Designing a nanobody against Veillonella tobetsuensis polyprenyl synthetase

A surface that mixes oily side chains with acids and amides poses a chemical problem: burying the oily groups is favorable, but the polar groups beside them lose their water too. The mostly helical site considered here, on polyprenyl synthetase from Veillonella tobetsuensis, is such a surface.

Target sequence: MQMEDVYRIDQGIERYMIKTQKKTADFMEGCMELGGLLGGWSSEEIGYLKQYGHALGMAFQITDDIMDYRETSDTTGKPVGNDLREGLLTYPLLSIVNETNKDQLLEDIQNLNHGGNEQDIIDYVIDRGGIDNTLRVAQQYCDDALSALQAIRDFEGKEFLVLAVQNLADRKV

Starting nanobody: QVQLVESGGGLVQPGRSLRLSCAASGYSIGFFGMAWYRQAPGKQRELVASISSIGLTKYADSVKGRFTISRDNGKNTVYLQMNSLKPEDTAVYYCNVGFDQYWGQGTQVTVSS

Predicted starting complex, target first:
């Protein structure tokens, strides 16, 4: 999934969501399923726990990808835009791709290793609303996670699952 | 790029039913929440029903018990079953992907005697 995926800008959102599911959401879902099984929960309750884990994992990874577009102060000069320089396309960029700009964007990305400027691409994505697009999708998954929990009876520890979603939502602001 | 095409609107008498469809193309809708909105003449667009990526539904109070939203991810399509229609349901109905990023052209529903 390396070189072929790196430059598949025209199929990007669906491929990104599948990758994100396999990378993070399936793991979170599995953790919740195991917890429910060990706790002796019903299949229906485990189903809602799995939905929570899936949604939280999606929101987590999508939010993490926003952070790669936001320049932050580092004590050691950690590079910004690492994923983009490696040709790893994430939701902020993919969300603003259209038929008009895709060829130029692809060329600019490919030129990053030939003197191109990643900040120009980052600024373009931000200017076209790529961060805002991404925040909206991340919030959808946060809302889905909370909705899945509301379908489950109250139990000791439920507040920590709610807190996990709230902490994630607070960080993307 | 995503395209949304609504269909199934028309003129019906009060008390009758209609089923709206929203066919999506461009990419799979299964990762996103979907919603139906409506806009009556001179009114703001209002949420009618939504369905999350995991199948959880919400409805406006004015349509609860009468309307049902559903999705068929295999056909990349979202539906709105509208029963017991009232003149107040007259509006253009729009489908939407998630967070207002993608909209259809709308389909007219007119309920009159």

Numbering is sequential along each chain, without an antibody scheme, and every replacement is in the nanobody. All structures, and all judgments of whether binding rises, falls or holds, are computed rather than measured.

1. The first design is S53I/L56I/F99T. In CDR2, S53 hydrogen-bonds to target D144 and L56 rests on target S147, while F99 in CDR3 covers target R136, V137 and Q140. This variant is predicted to bind better than the start and becomes the running best. I53 meets target Y141, I53 and I54 make backbone hydrogen bonds with target D144, I56 makes little contact, and T99 keeps its predecessor's partners. Better seating of CDR2 may explain the gain, though no replacement is isolated.

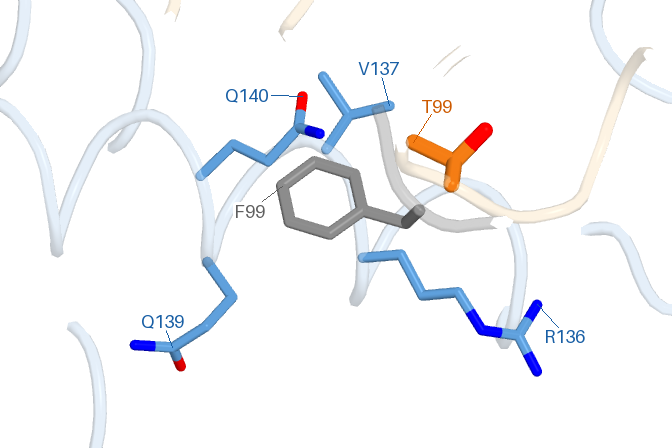
F99T beside target R136, V137 and Q140, with the old side chain gray, the new one orange and target residues blue. In every panel, a dashed line is a polar contact in that particular model; the text counts only contacts that most of the models share.

2. F32Y adds a hydroxyl to a CDR1 ring nestled among target I13, M17, Y91 and V137. Affinity is estimated to be lower than that of the running best. Y32 retains only V137 from that group, suggesting that this largely hydrophobic patch accommodates a hydroxyl poorly.

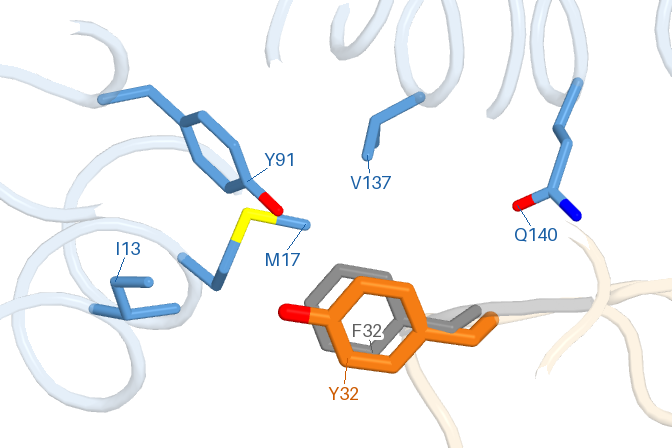
F32Y with target I13, M17, Y91 and V137.

3. Y27M replaces a CDR1 ring that just grazes target I13 and E14. Modelled engagement improves, and M27 is carried forward. The methionine only brushes target E14, while binder G98 gains a backbone hydrogen bond with target Q140. The local contacts do not explain the gain.

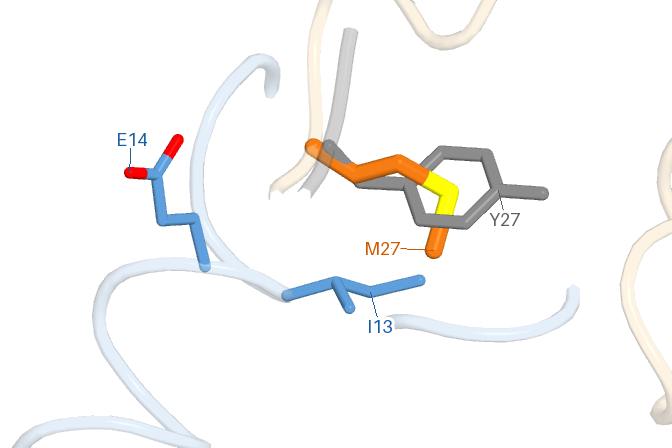
Y27M with target I13 and E14.

4. I53L moves the branch point of a residue that lies against target Y141 and makes a backbone hydrogen bond with target D144. Predicted binding is lower. L53 keeps the ring contact but loses that bond. Binder S52 also loses its bond to target D144, and binder F31 leaves target Q21 and M58. Leucine's shape may seat the loop less well.

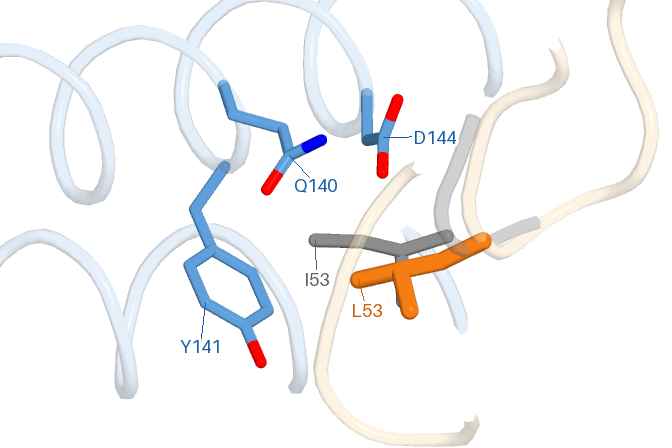
I53L with target Q140, Y141 and D144.

5. F31Y/G98Y alters two loops. F31 touches target M17, I18, Q21 and M58, with a backbone hydrogen bond to target Y141, and G98 has one to target Q140. The computed verdict is reduced binding. Y31 loses target M58, and Y98 leans on target Q140 without the bond. Either the added hydroxyl or the bulk replacing glycine could be responsible.

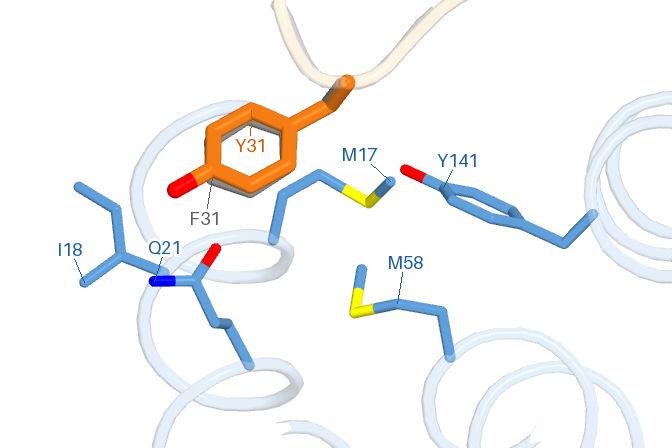
F31Y with target M17, I18, Q21, M58 and Y141.

6. I53V/I54V/D100E shortens the isoleucines that contact target Y141, Q51 and D144, and lengthens an acid that skims target R136. This variant is predicted to bind far worse. It has no reliable modelled placement, so contacts cannot show which replacement matters.

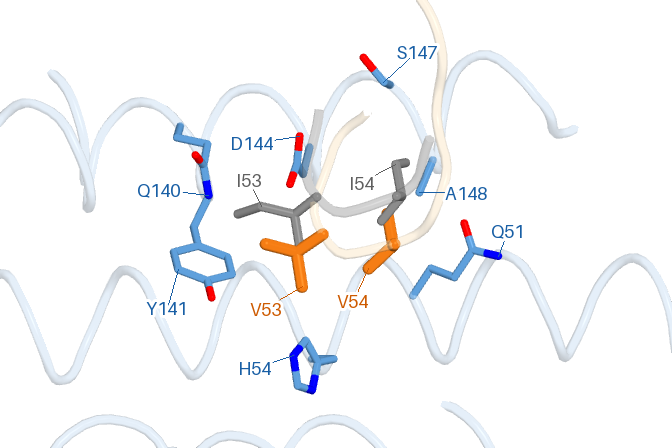
I54V and I53V with target Q51, Y141 and D144.

7. S28R/F32Y/I53A changes the serine against target E14, the ring in the hydrophobic patch and the isoleucine on target Y141. Affinity is estimated to be close to that of the running best, which stays in place. The nanobody shifts: Y32 hydrogen-bonds to target Y91, while R28 and A53 keep their predecessors' partners. Since F32Y alone is unfavorable, its companions may compensate by letting the hydroxyl find a partner.

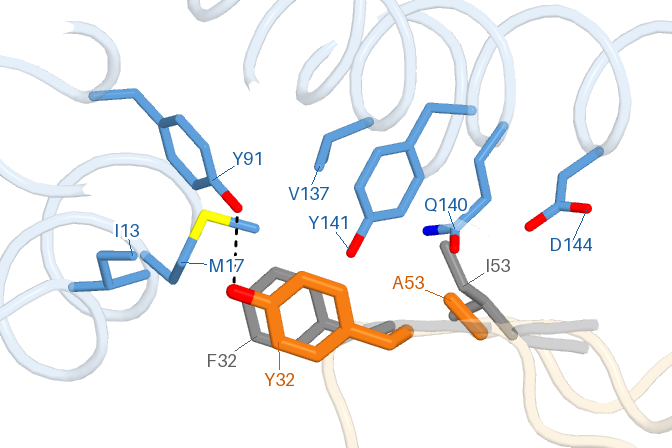
F32Y and I53A with target Y91, V137, Y141 and D144.

8. S28A/I53S/T99N replaces residues resting on target E14, Y141 and V137, respectively. Modelled engagement is reduced. A28 keeps its contact, S53 bonds to target D144 but leaves Y141, and N99 adds a backbone hydrogen bond with target R136. Binder S52, I54 and G98 all lose hydrogen bonds, which may outweigh the additions.

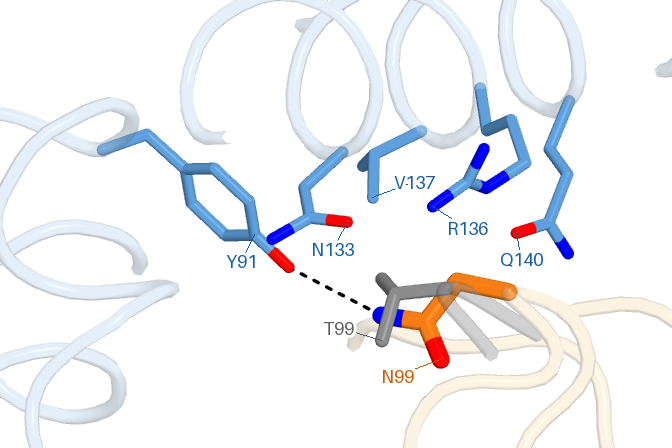
T99N with target R136, V137 and Q140.

9. F31H/F32P replaces both CDR1 phenylalanines, which together cover target residues including I13, M17, I18 and V137. Predicted binding is far lower. No dependable bound arrangement emerges. Lost hydrophobic surface and proline's backbone constraint are plausible causes, but there are no contacts to confirm either.

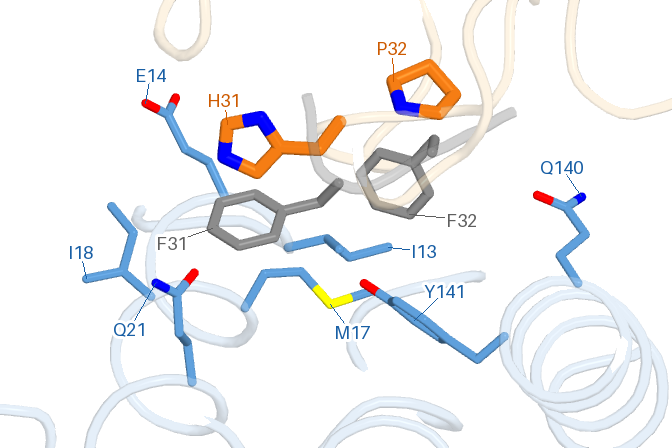
F31H and F32P with target I13, M17, I18 and Y141.

10. I53H puts a polar ring where isoleucine meets target Y141 and D144. The computed verdict is reduced binding. H53 touches both and hydrogen-bonds to the acid, but binder I54 loses its backbone bond there and binder F31 loses target M58. As with leucine, a different shape may unsettle the neighbors.

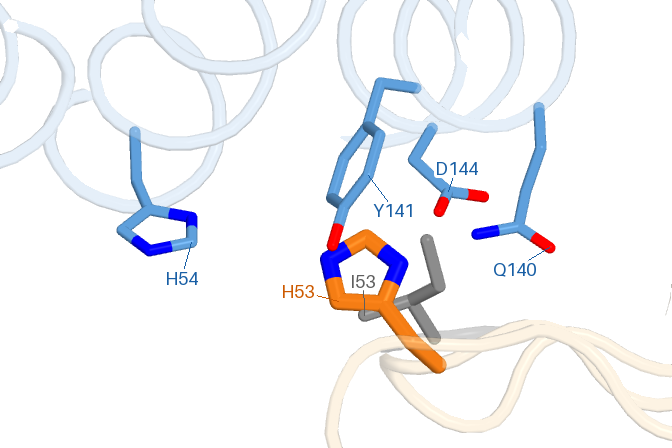
I53H with target H54, Y141 and D144.

11. G33I/G98D/T99V changes two glycines that make backbone hydrogen bonds with target Q140, plus the threonine on target V137. This variant is expected to bind far worse. Its position on the target is uncertain, so crowding around Q140 by the added side chains is only a guess.

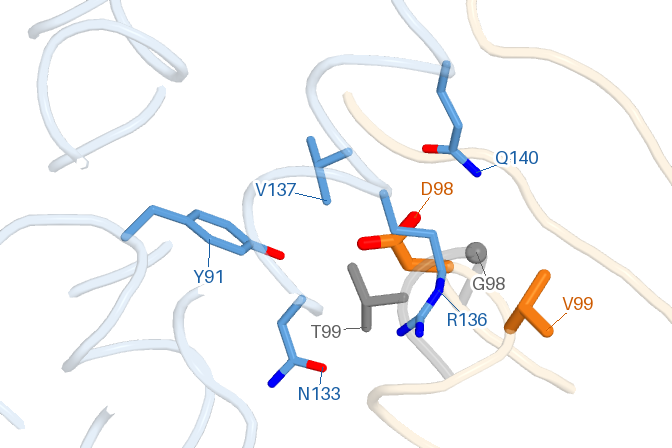
T99V and G98D, laid onto the earlier design's pose, with target R136, V137 and Q140.

12. I54S puts a small hydroxyl-bearing residue where isoleucine presses against target Q51 and D144. Affinity is estimated to be higher, making this the running best. S54 hydrogen-bonds to both and keeps the backbone bond with the acid. Matching polar groups with a polar partner apparently outweighs the contacts lost by binder S28 (target E14) and F31 (target Q21 and M58).

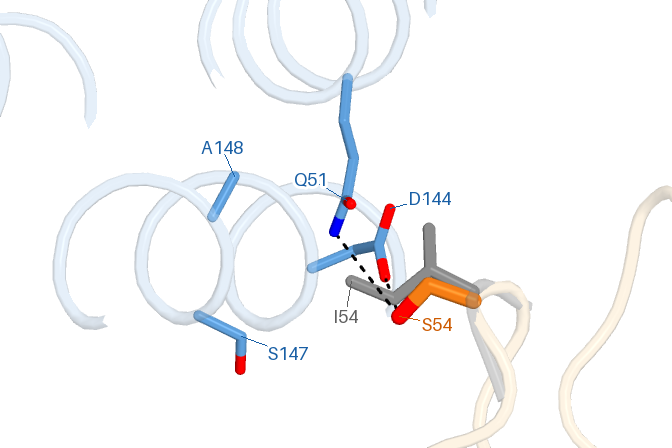
I54S with target Q51, D144 and S147.

13. S54T adds a methyl group to the serine that bridges target Q51 and D144. Modelled engagement falls. T54 keeps its bonds to target D144 but merely rests against target Q51. The methyl probably hinders the hydroxyl from serving both partners.

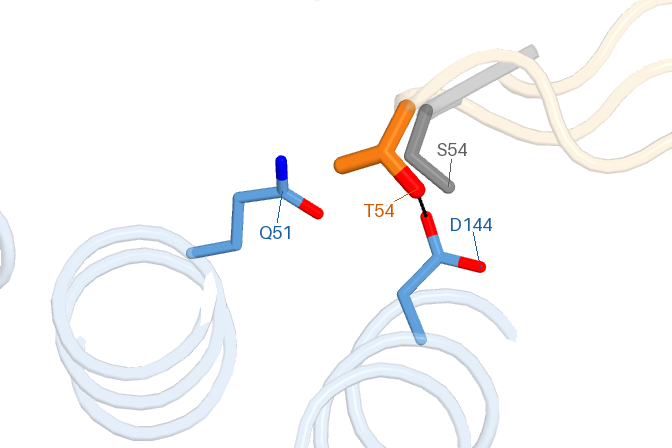
S54T with target Q51 and D144.

14. F32P, now on its own, removes the aromatic ring from among target I13, M17, Y91 and V137. Predicted binding is far lower. The nanobody sits differently, with P32 only grazing target Q140. Proline likely cannot fill the patch and may also distort the loop.

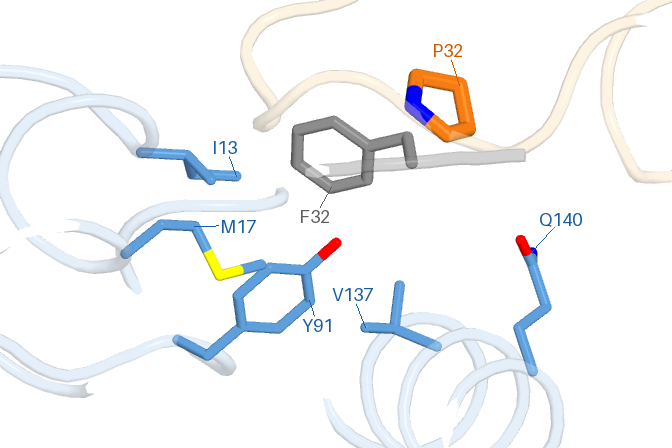
F32P with target I13, M17, Y91, V137 and Q140.

15. F32K trades the ring in that same patch for a flexible, charged chain. The computed verdict is greatly reduced binding. K32 finds no lasting partner, the nanobody shifts, and binder F31 and G33 lose their backbone bonds with target Y141 and Q140. Burying a charge here is probably too costly, and the ring may normally steady its neighbors.

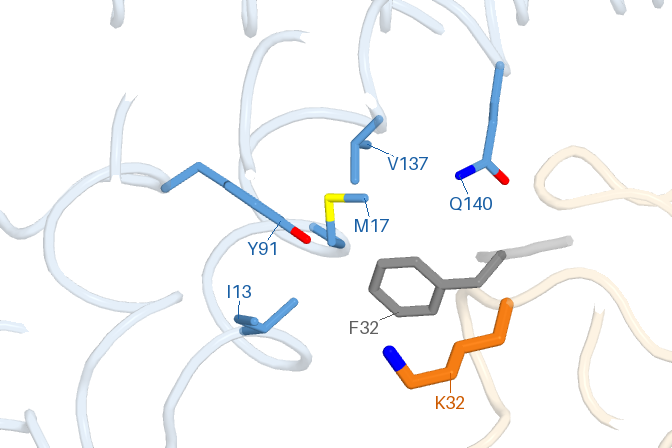
F32K with target I13, M17, Y91 and V137.

16. F31W/Y102W enlarges two rings: F31, now on target M17 and I18, and Y102 in CDR3, on target I13. This variant is predicted to bind better, and both replacements are kept. W31 retains the old contacts, reaches target Q21 and M58, and hydrogen-bonds to target E14, while W102 stays on target I13. Binder S28 and T99 gain bonds to target E14 and Q140, respectively, though binder G98 loses its own. Tryptophan's broad face and NH donor seem suited to position 31, but the credit cannot be divided.

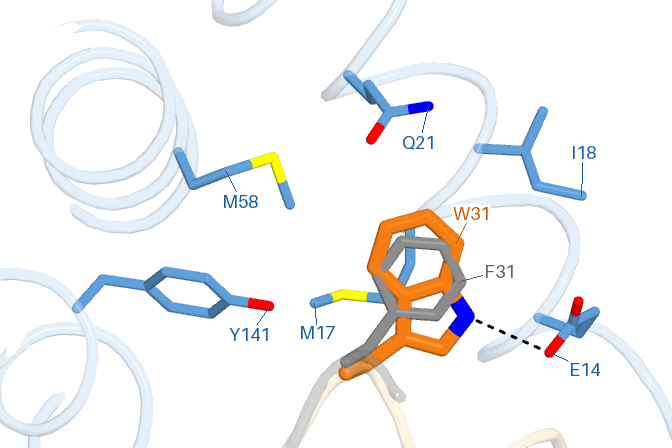
F31W with target E14, M17, I18, Q21 and M58.

The overall best is design 16, carrying Y27M/F31W/S53I/I54S/L56I/F99T/Y102W. It is predicted to bind far better than the start, with a confidently modelled interface.

Final sequence: QVQLVESGGGLVQPGRSLRLSCAASGMSIGWFGMAWYRQAPGKQRELVASISISGITKYADSVKGRFTISRDNGKNTVYLQMNSLKPEDTAVYYCNVGTDQWWGQGTQVTVSS

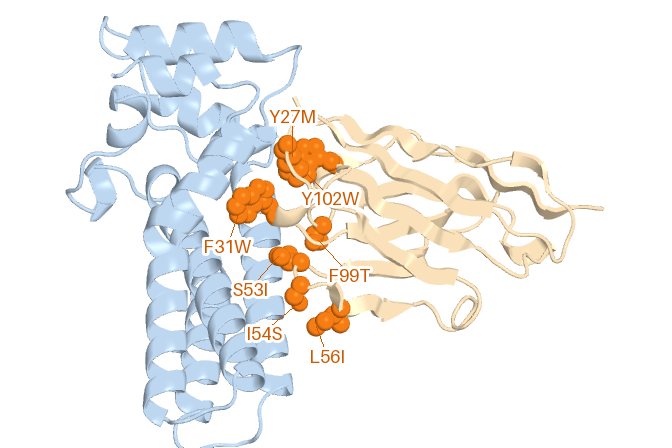
The whole final complex, with the target pale blue, the binder pale orange and side chains that differ from the start as orange spheres.

For this target, the predictions favor an aromatic CDR1 with well-matched polar contacts around it. Binder position 32 prefers phenylalanine against target I13, Y91 and V137. Tryptophan at 31, tested only alongside W102, covers the surface around target M17 and I18 while bonding to E14. In CDR2, the predictions favor isoleucine at 53 against target Y141 and serine at 54 between target Q51 and D144. Binder G33 and T99 hydrogen-bond to target Q140, and the unchanged binder Q101 to target Y91 and N133.

The predictions argue most clearly against proline or lysine at binder position 32. They also disfavor tyrosine there on its own, leucine or histidine at 53, and branched side chains at 54. Keeping the binder's glycines at 33 and 98 looks prudent, although that evidence comes only from combined replacements.